# Antibody design against a terminase small subunit

The target is the terminase small subunit from an Alphaproteobacteria bacterium.

Target sequence: MTDAAKNNQEIDQELDALATIIKRAERDLADDKMLTIGGLPERTQAVCAKVAEMPVEDGRQYTARLNALISELDTLGKNIASQQQDLLERLTKMDDENPAQNEPEQNGPGQT

Starting antibody Fv, numbered sequentially along each chain: VH: EVQLVESGGGLVQPGGSLRLSCAASGYTFNSFYINWVRQAPGKGLEWVGWIHMRFGLTTYAADFKRRFTFSLDTSKSTAYLQMNSLRAEDTAVYYCAKEEAGQDHLDWAFDVWGQGTLVTVSS VL: DIQLTQSPSSLSASVGDRVTITCSASQDYDIEINWYQQKPGKAPKVLIYFNDKLQSGVPSRFSGSGSGTDFTLTISSLQPEDFATYYCQQSDFFQVTFGQGTKVEIK

Folding the sequences together gives this model.
Amino acid sequence: MTDAAKNNQEIDQELDALATIIKRAERDLADDKMLTIGGLPERTQAVCAKVAEMPVEDGRQYTARLNALISELDTLGKNIASQQQDLLERLTKMDDENPAQNEPEQNGPGQT
Amino acid sequence: EVQLVESGGGLVQPGGSLRLSCAASGYTFNSFYINWVRQAPGKGLEWVGWIHMRFGLTTYAADFKRRFTFSLDTSKSTAYLQMNSLRAEDTAVYYCAKEEAGQDHLDWAFDVWGQGTLVTVSS
Amino acid sequence: DIQLTQSPSSLSASVGDRVTITCSASQDYDIEINWYQQKPGKAPKVLIYFNDKLQSGVPSRFSGSGSGTDFTLTISSLQPEDFATYYCQQSDFFQVTFGQGTKVEIK
């Protein structure tokens, strides 16, 4: 197996893994589990860097998949942010209905 | 509906630094890429690289990797281009341009451009 | 890297003329070409994307064609507002390349 074939295999496997993780995360959000984006942007950046360093003829096969993956990651990030905003709104309403309560801890979406 | 406004251009001496801004407005906060493109006086268009407007993912053209850095302030919907070790050949109008993000490669065109900001590197 | 060479570098034409601009890629990577128009002092504006698709709001006298390494922008009947510089572009997500430009001037 050539060095180029080994790189292609590694990139294919990471793209498949990232896509699988994103799909599971969207399912977990649909089940009202609290999530963060985690290290998904950093792993995605690492794949982008690997493809960008390839000869153009080798890297072109990944451009559509990477753009699609980044679009799915963006949708996930938007959905996580919406979940956090909905929680913040519920906590604000709880404070209005029961003003003697403790201040809730608030979190934004993780980004690096 | 998306509008882009570059700012931060000006006169700088060789070896100096300058930071450009690209402020985005009029969008629904859907994902897109900001591409930086420069044009030296009387010359053609030259791609510098892109930044993803949610996660700050970046790609640079080879000639710019070492001296130019993109960054993002999501709270201001603003991308930045930090230029270091500037040379006379960096004199150009710098544009930011929007590229849609998506699974469909048909959206790779730069469909919205800012007005450009002039950078002059001269002693 | 892919290089794009436009031909001609400039041309003079009269209103009503058919104008053809070519864009040749240095290698066949199964690329797609976008075409931009730029008037003096203005930012570029996309006309054609994905080889032959007309951007919304662009007059139908503009058309694109080609595949492989050879691509063409055609203006079927040149209008006064069409005097500008035209650029082809390939966008490979990680490598964006523009042709050197073709200036269309009034004869």

All structures and binding effects here were computed rather than measured, so they may be mistaken.

## 1. Swaps in CDR-H2, CDR-H3 and CDR-L3

Heavy-chain His52→Trp + heavy-chain Gly102→Leu + light-chain Phe93→Met was predicted to impair binding severely. In the starting design, His52 had rested against target Ile70 and Asp74, Gly102 had grazed target Asn67 and Ser71, and Phe93 had covered target Thr63, Leu66, Asn67 and Ile70. The variant could not be placed reliably. Crowding or the loss of the phenyl ring may have contributed, but no single swap could be blamed.

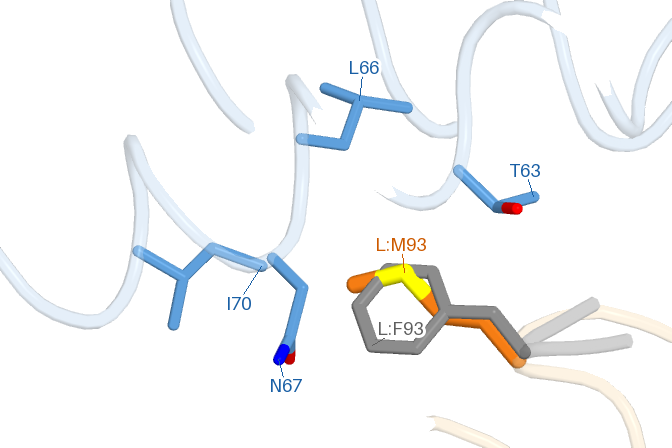
Light-chain Phe93→Met near target Thr63, Leu66, Asn67 and Ile70, with the old side chain gray, the new one orange and target residues blue. Here and below, any dashes link polar atoms that lie close in one sampled model; some don't hold up in repeat predictions, and the text doesn't count them.

## 2. A swap in CDR-H3

With heavy-chain Gln103→Pro, predicted binding was essentially unchanged. Glutamine had only skimmed target Ala64, Asn67 and Ala68, and proline was similarly peripheral beside Asn67 and Ser71. This loose contact apparently had no need for an amide. The starting sequence remained the working design.

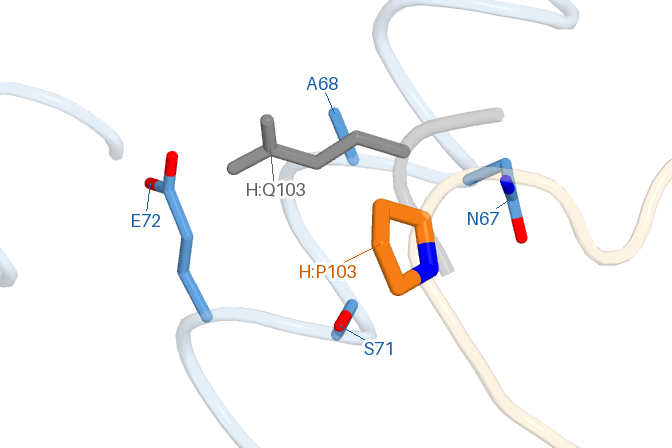
Heavy-chain Gln103→Pro near target Asn67, Ala68 and Ser71.

## 3. Swaps in CDR-H2 and CDR-L3

Heavy-chain Leu57→Val + light-chain Asp92→Glu + light-chain Phe93→Tyr underperformed badly in silico. Leu57 had reached target Pro41, Gln45 and Ile70, while Asp92 had formed a salt bridge with target Arg60. These conservative-looking swaps shortened a hydrophobic side chain, lengthened an acid and added a hydroxyl to the ring beside target Leu66. No dependable pose emerged to show which mattered.

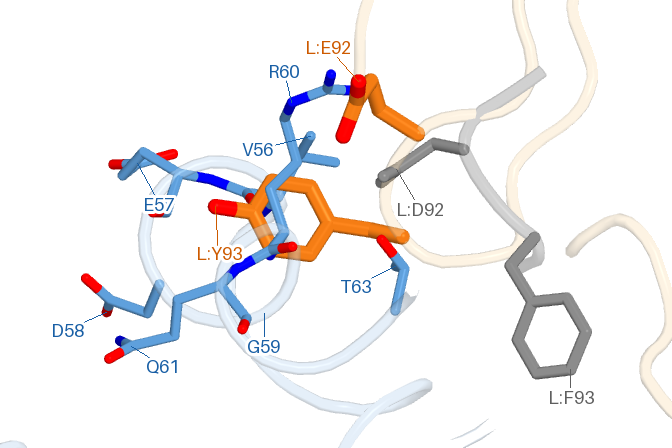
Light-chain Phe93→Tyr + Asp92→Glu laid onto the earlier design's pose, near target Glu57, Arg60 and Thr63.

## 4. Swaps in CDR-H2 and CDR-H3

For heavy-chain Arg54→Met + Gly56→Val + Gly102→Pro, the predicted effect was strongly negative. Arg54 had lain along target Asp74 and Lys78, forming a salt bridge with Asp74 that methionine cannot make. Both glycines had been at the fringe, near target Gln45 and Asn67 respectively, and replacing them may have strained the loops. The binding mode became uncertain, leaving the cause open.

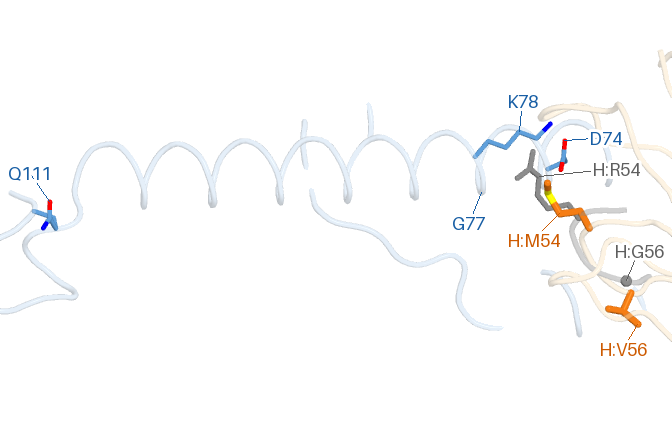
Heavy-chain Arg54→Met + Gly56→Val with target Asp74, Gly77 and Lys78.

## 5. A swap in CDR-H1

Heavy-chain Tyr33→Ser was predicted to weaken binding. Tyrosine had hydrogen-bonded to target Asn67 and leaned against Ile70, whereas serine made no lasting contact. Heavy-chain Trp50 picked up contact with Ile70, evidently without making up the difference. Serine kept a hydroxyl but was probably too short to deliver it.

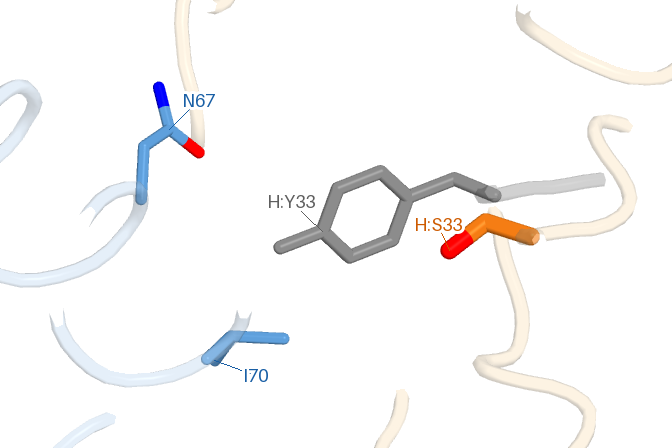
Heavy-chain Tyr33→Ser beside target Asn67 and Ile70.

## 6. Swaps in CDR-H3

Heavy-chain Ala101→Leu + Gln103→Pro + Leu106→Pro was predicted to strengthen binding greatly, and it became the working design. Ala101 had scarcely reached target Asn67, but leucine lay across Ile70, Ser71 and Asp74. Pro103 settled against target Ala68, while position 106 made no consistent contact before or after. Heavy-chain His52 also gained a hydrogen bond to Asp74.

Leucine plausibly filled space along the target helix, and the prolines may have stiffened the loop. Pro103 alone had been neutral, but the individual contributions in this combination were not separated.

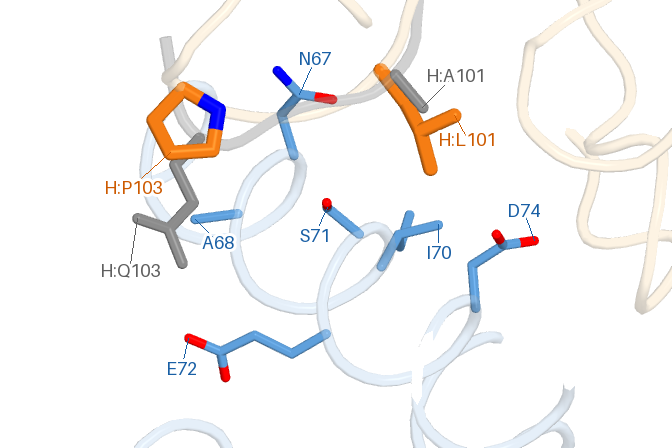
Heavy-chain Ala101→Leu + Gln103→Pro near target Ala68, Ile70, Ser71 and Asp74.

## 7. Swaps in CDR-H2 and CDR-H3

Heavy-chain His52→Phe + Gly102→Asp + His105→Asn left predicted binding about the same. Phe52 preserved ring contact with target Ile70 and Asp74 but could not keep the hydrogen bond to Asp74. Asp102 retained the backbone hydrogen bond that Gly102 now made to target Asn67, and Asn105 brushed that residue where histidine had made no regular contact. Gains and losses may have cancelled, and the working design was retained.

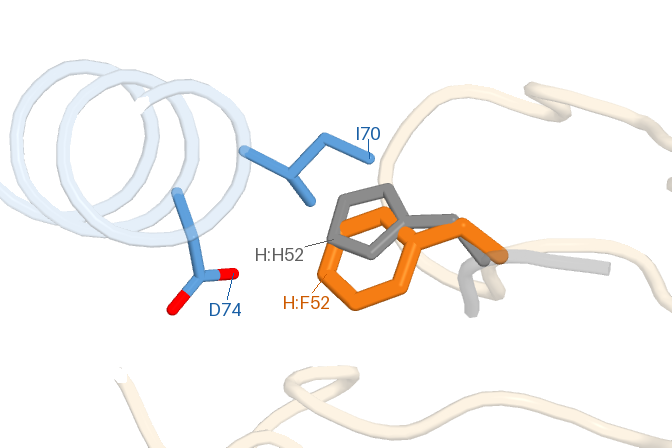
Heavy-chain His52→Phe beside target Ile70 and Asp74.

## 8. A swap in CDR-H3

On its own, heavy-chain Gly102→Asp was predicted to improve binding, and it joined the working design. The backbone hydrogen bond to target Asn67 persisted. Heavy-chain Pro103 shifted from target Ala68 to Ser71, and Pro106 came against target Thr63 and Asn67. With no new salt bridge, the benefit may have come from how the loop sat. The other swaps in variant 7 had apparently offset it.

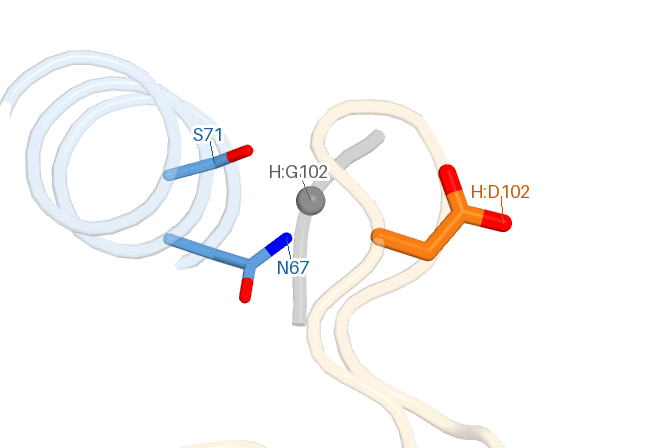
Heavy-chain Gly102→Asp near target Asn67 and Ser71.

## 9. Swaps in CDR-H2 and CDR-L3

Predicted binding was sharply reduced by heavy-chain Phe55→Ile + light-chain Asp92→Phe + light-chain Phe94→Gly. Phe55 had nestled among target Ile37, Pro41, Leu73 and Gly77, and Phe94 against target Val51, Ala52 and Leu66. The swaps removed the rings from both hydrophobic patches, along with the acid that paired with target Arg60. Any of these losses could explain why no convincing complex was found.

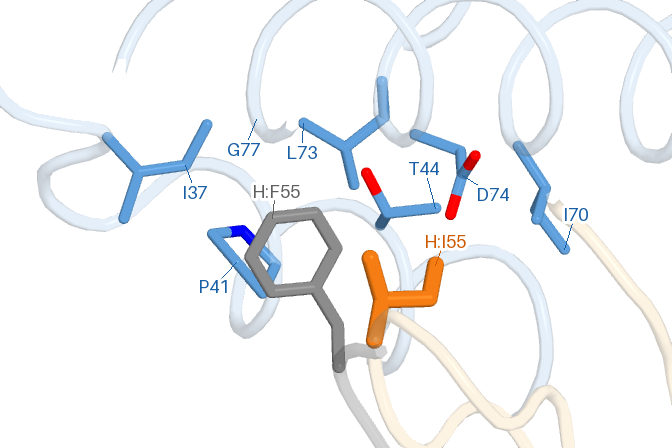
Heavy-chain Phe55→Ile laid onto the earlier design's pose, near target Ile37, Pro41, Leu73 and Gly77.

## 10. Swaps in all the heavy-chain CDRs

Heavy-chain Phe29→Ser + Arg54→Tyr + Leu101→Phe was predicted to weaken binding substantially. Ser29 traded packing against target Lys78 for a hydrogen bond to it. Tyr54 bonded to the backbone of target Gly77 but gave up arginine's salt bridge to Asp74. Phe101 kept contact with target Ser71 and lost Asp74. Heavy-chain Tyr33 and His52 lost their hydrogen bonds too, suggesting a wider disruption that the new bonds could not repay.

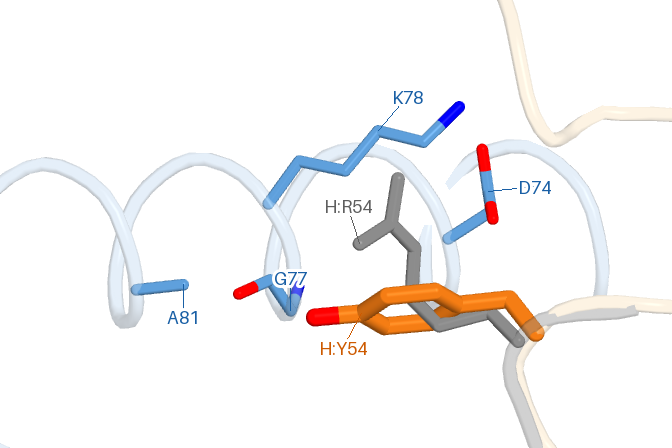
Heavy-chain Arg54→Tyr near target Asp74, Gly77 and Lys78.

## 11. A swap in CDR-H1

Heavy-chain Tyr33→Ile underperformed the working design in silico. Both the hydrogen bond to target Asn67 and the packing against Ile70 disappeared, although heavy-chain Pro103 gained a backbone bond to Asn67. Neither small, polar serine nor hydrophobic isoleucine had replaced tyrosine, which suggested that the position needed its reach, perhaps with both ring and hydroxyl.

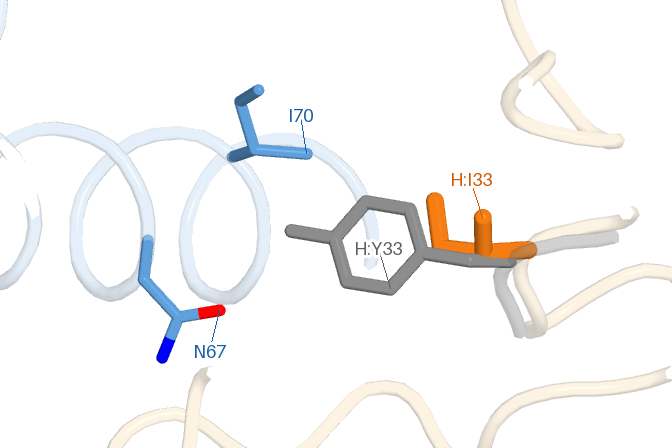
Heavy-chain Tyr33→Ile beside target Asn67 and Ile70.

## 12. Swaps in CDR-H1 and CDR-H2

The predicted effect of heavy-chain Asn30→Trp + His52→Ile + Thr58→Gln was large and negative. Trp30 lost asparagine's hydrogen bond to target Lys78 and found no stable replacement. Ile52 still met target Ile70 but no longer engaged Asp74. Gln58 kept the bond to target Gln45, which ran through the binder's backbone. The lost polar contacts were the likelier cause, though none was tested alone.

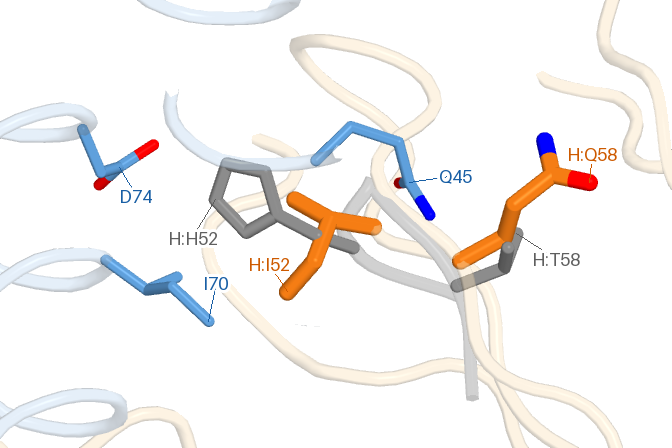
Heavy-chain His52→Ile + Thr58→Gln near target Gln45, Ile70 and Asp74.

## 13. A swap in CDR-H3

After heavy-chain His105→Gln, predicted binding was virtually unchanged. Both side chains made only glancing contact with target Asn67, so the position probably contributed little. The working design kept histidine.

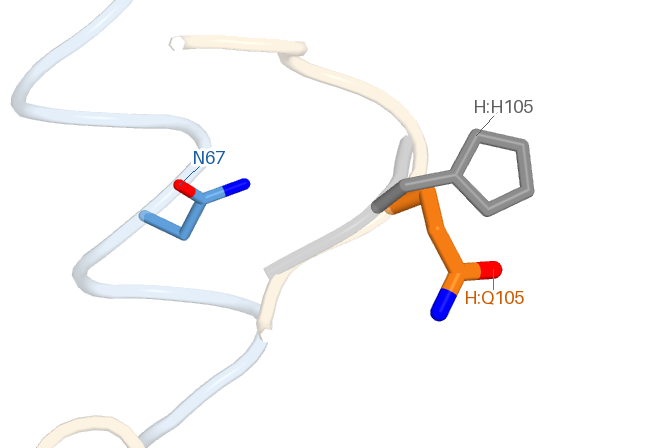
Heavy-chain His105→Gln near target Asn67.

## 14. A swap in CDR-L3

Light-chain Phe93→Tyr was predicted to impair binding markedly. Tyrosine gained hydrogen bonding to the target backbone and stayed against Thr63 and Asn67, but it lost phenylalanine's contacts with target Leu66 and Ile70. Accommodating the hydroxyl probably drew the ring away from these hydrophobic residues. This swap may also have accounted for much of the predicted loss in variant 3.

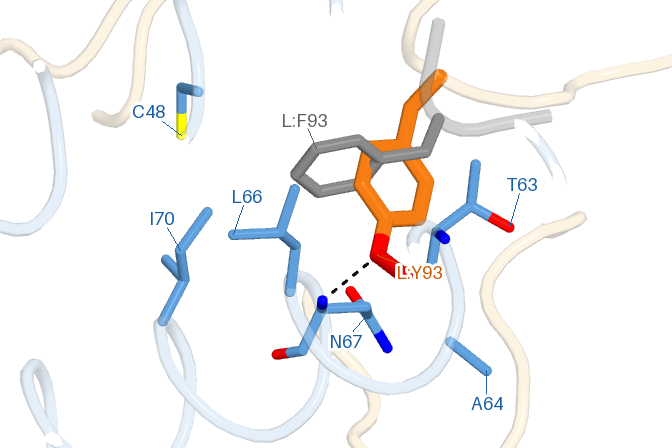
Light-chain Phe93→Tyr among target Thr63, Leu66, Asn67 and Ile70.

## The best design

Variant 8 was best overall and far outperformed the starting design in silico, with a confidently modelled interface. It carried heavy-chain Ala101→Leu + Gly102→Asp + Gln103→Pro + Leu106→Pro, all in CDR-H3.

Final sequence: VH: EVQLVESGGGLVQPGGSLRLSCAASGYTFNSFYINWVRQAPGKGLEWVGWIHMRFGLTTYAADFKRRFTFSLDTSKSTAYLQMNSLRAEDTAVYYCAKEELDPDHPDWAFDVWGQGTLVTVSS VL: DIQLTQSPSSLSASVGDRVTITCSASQDYDIEINWYQQKPGKAPKVLIYFNDKLQSGVPSRFSGSGSGTDFTLTISSLQPEDFATYYCQQSDFFQVTFGQGTKVEIK

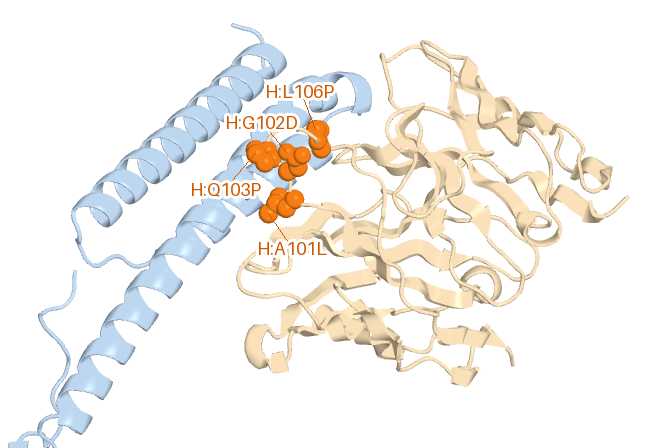
The whole final complex, with the target pale blue, the binder pale orange and side chains that differ from the start as orange spheres.

## What this target wants from a binder

The predictions favored a binder fitted closely along the target helix from Arg60 to Lys78. Single swaps gave the firmest evidence: keep heavy-chain Tyr33 spanning target Asn67 and Ile70, keep the nonpolar ring of light-chain Phe93 against target Leu66 and Ile70, and prefer aspartate to glycine at heavy-chain 102. Heavy-chain Leu101, Pro103 and Pro106 were favored as a group, while position 105 tolerated glutamine.

Combined swaps gave more tentative support to hydrophobic side chains at heavy-chain Phe55 and Leu57, around target Pro41, and at light-chain Phe94, beside target Val51 and Leu66. The same held for polar partners to the target's charges: heavy-chain His52 and Arg54 for Asp74, heavy-chain Asn30 for Lys78, and light-chain Asp92 for Arg60.

The predictions argued against shortening heavy-chain Tyr33, stripping partners from target Asp74, or trading hydrophobic packing for a hydrogen bond at light-chain 93.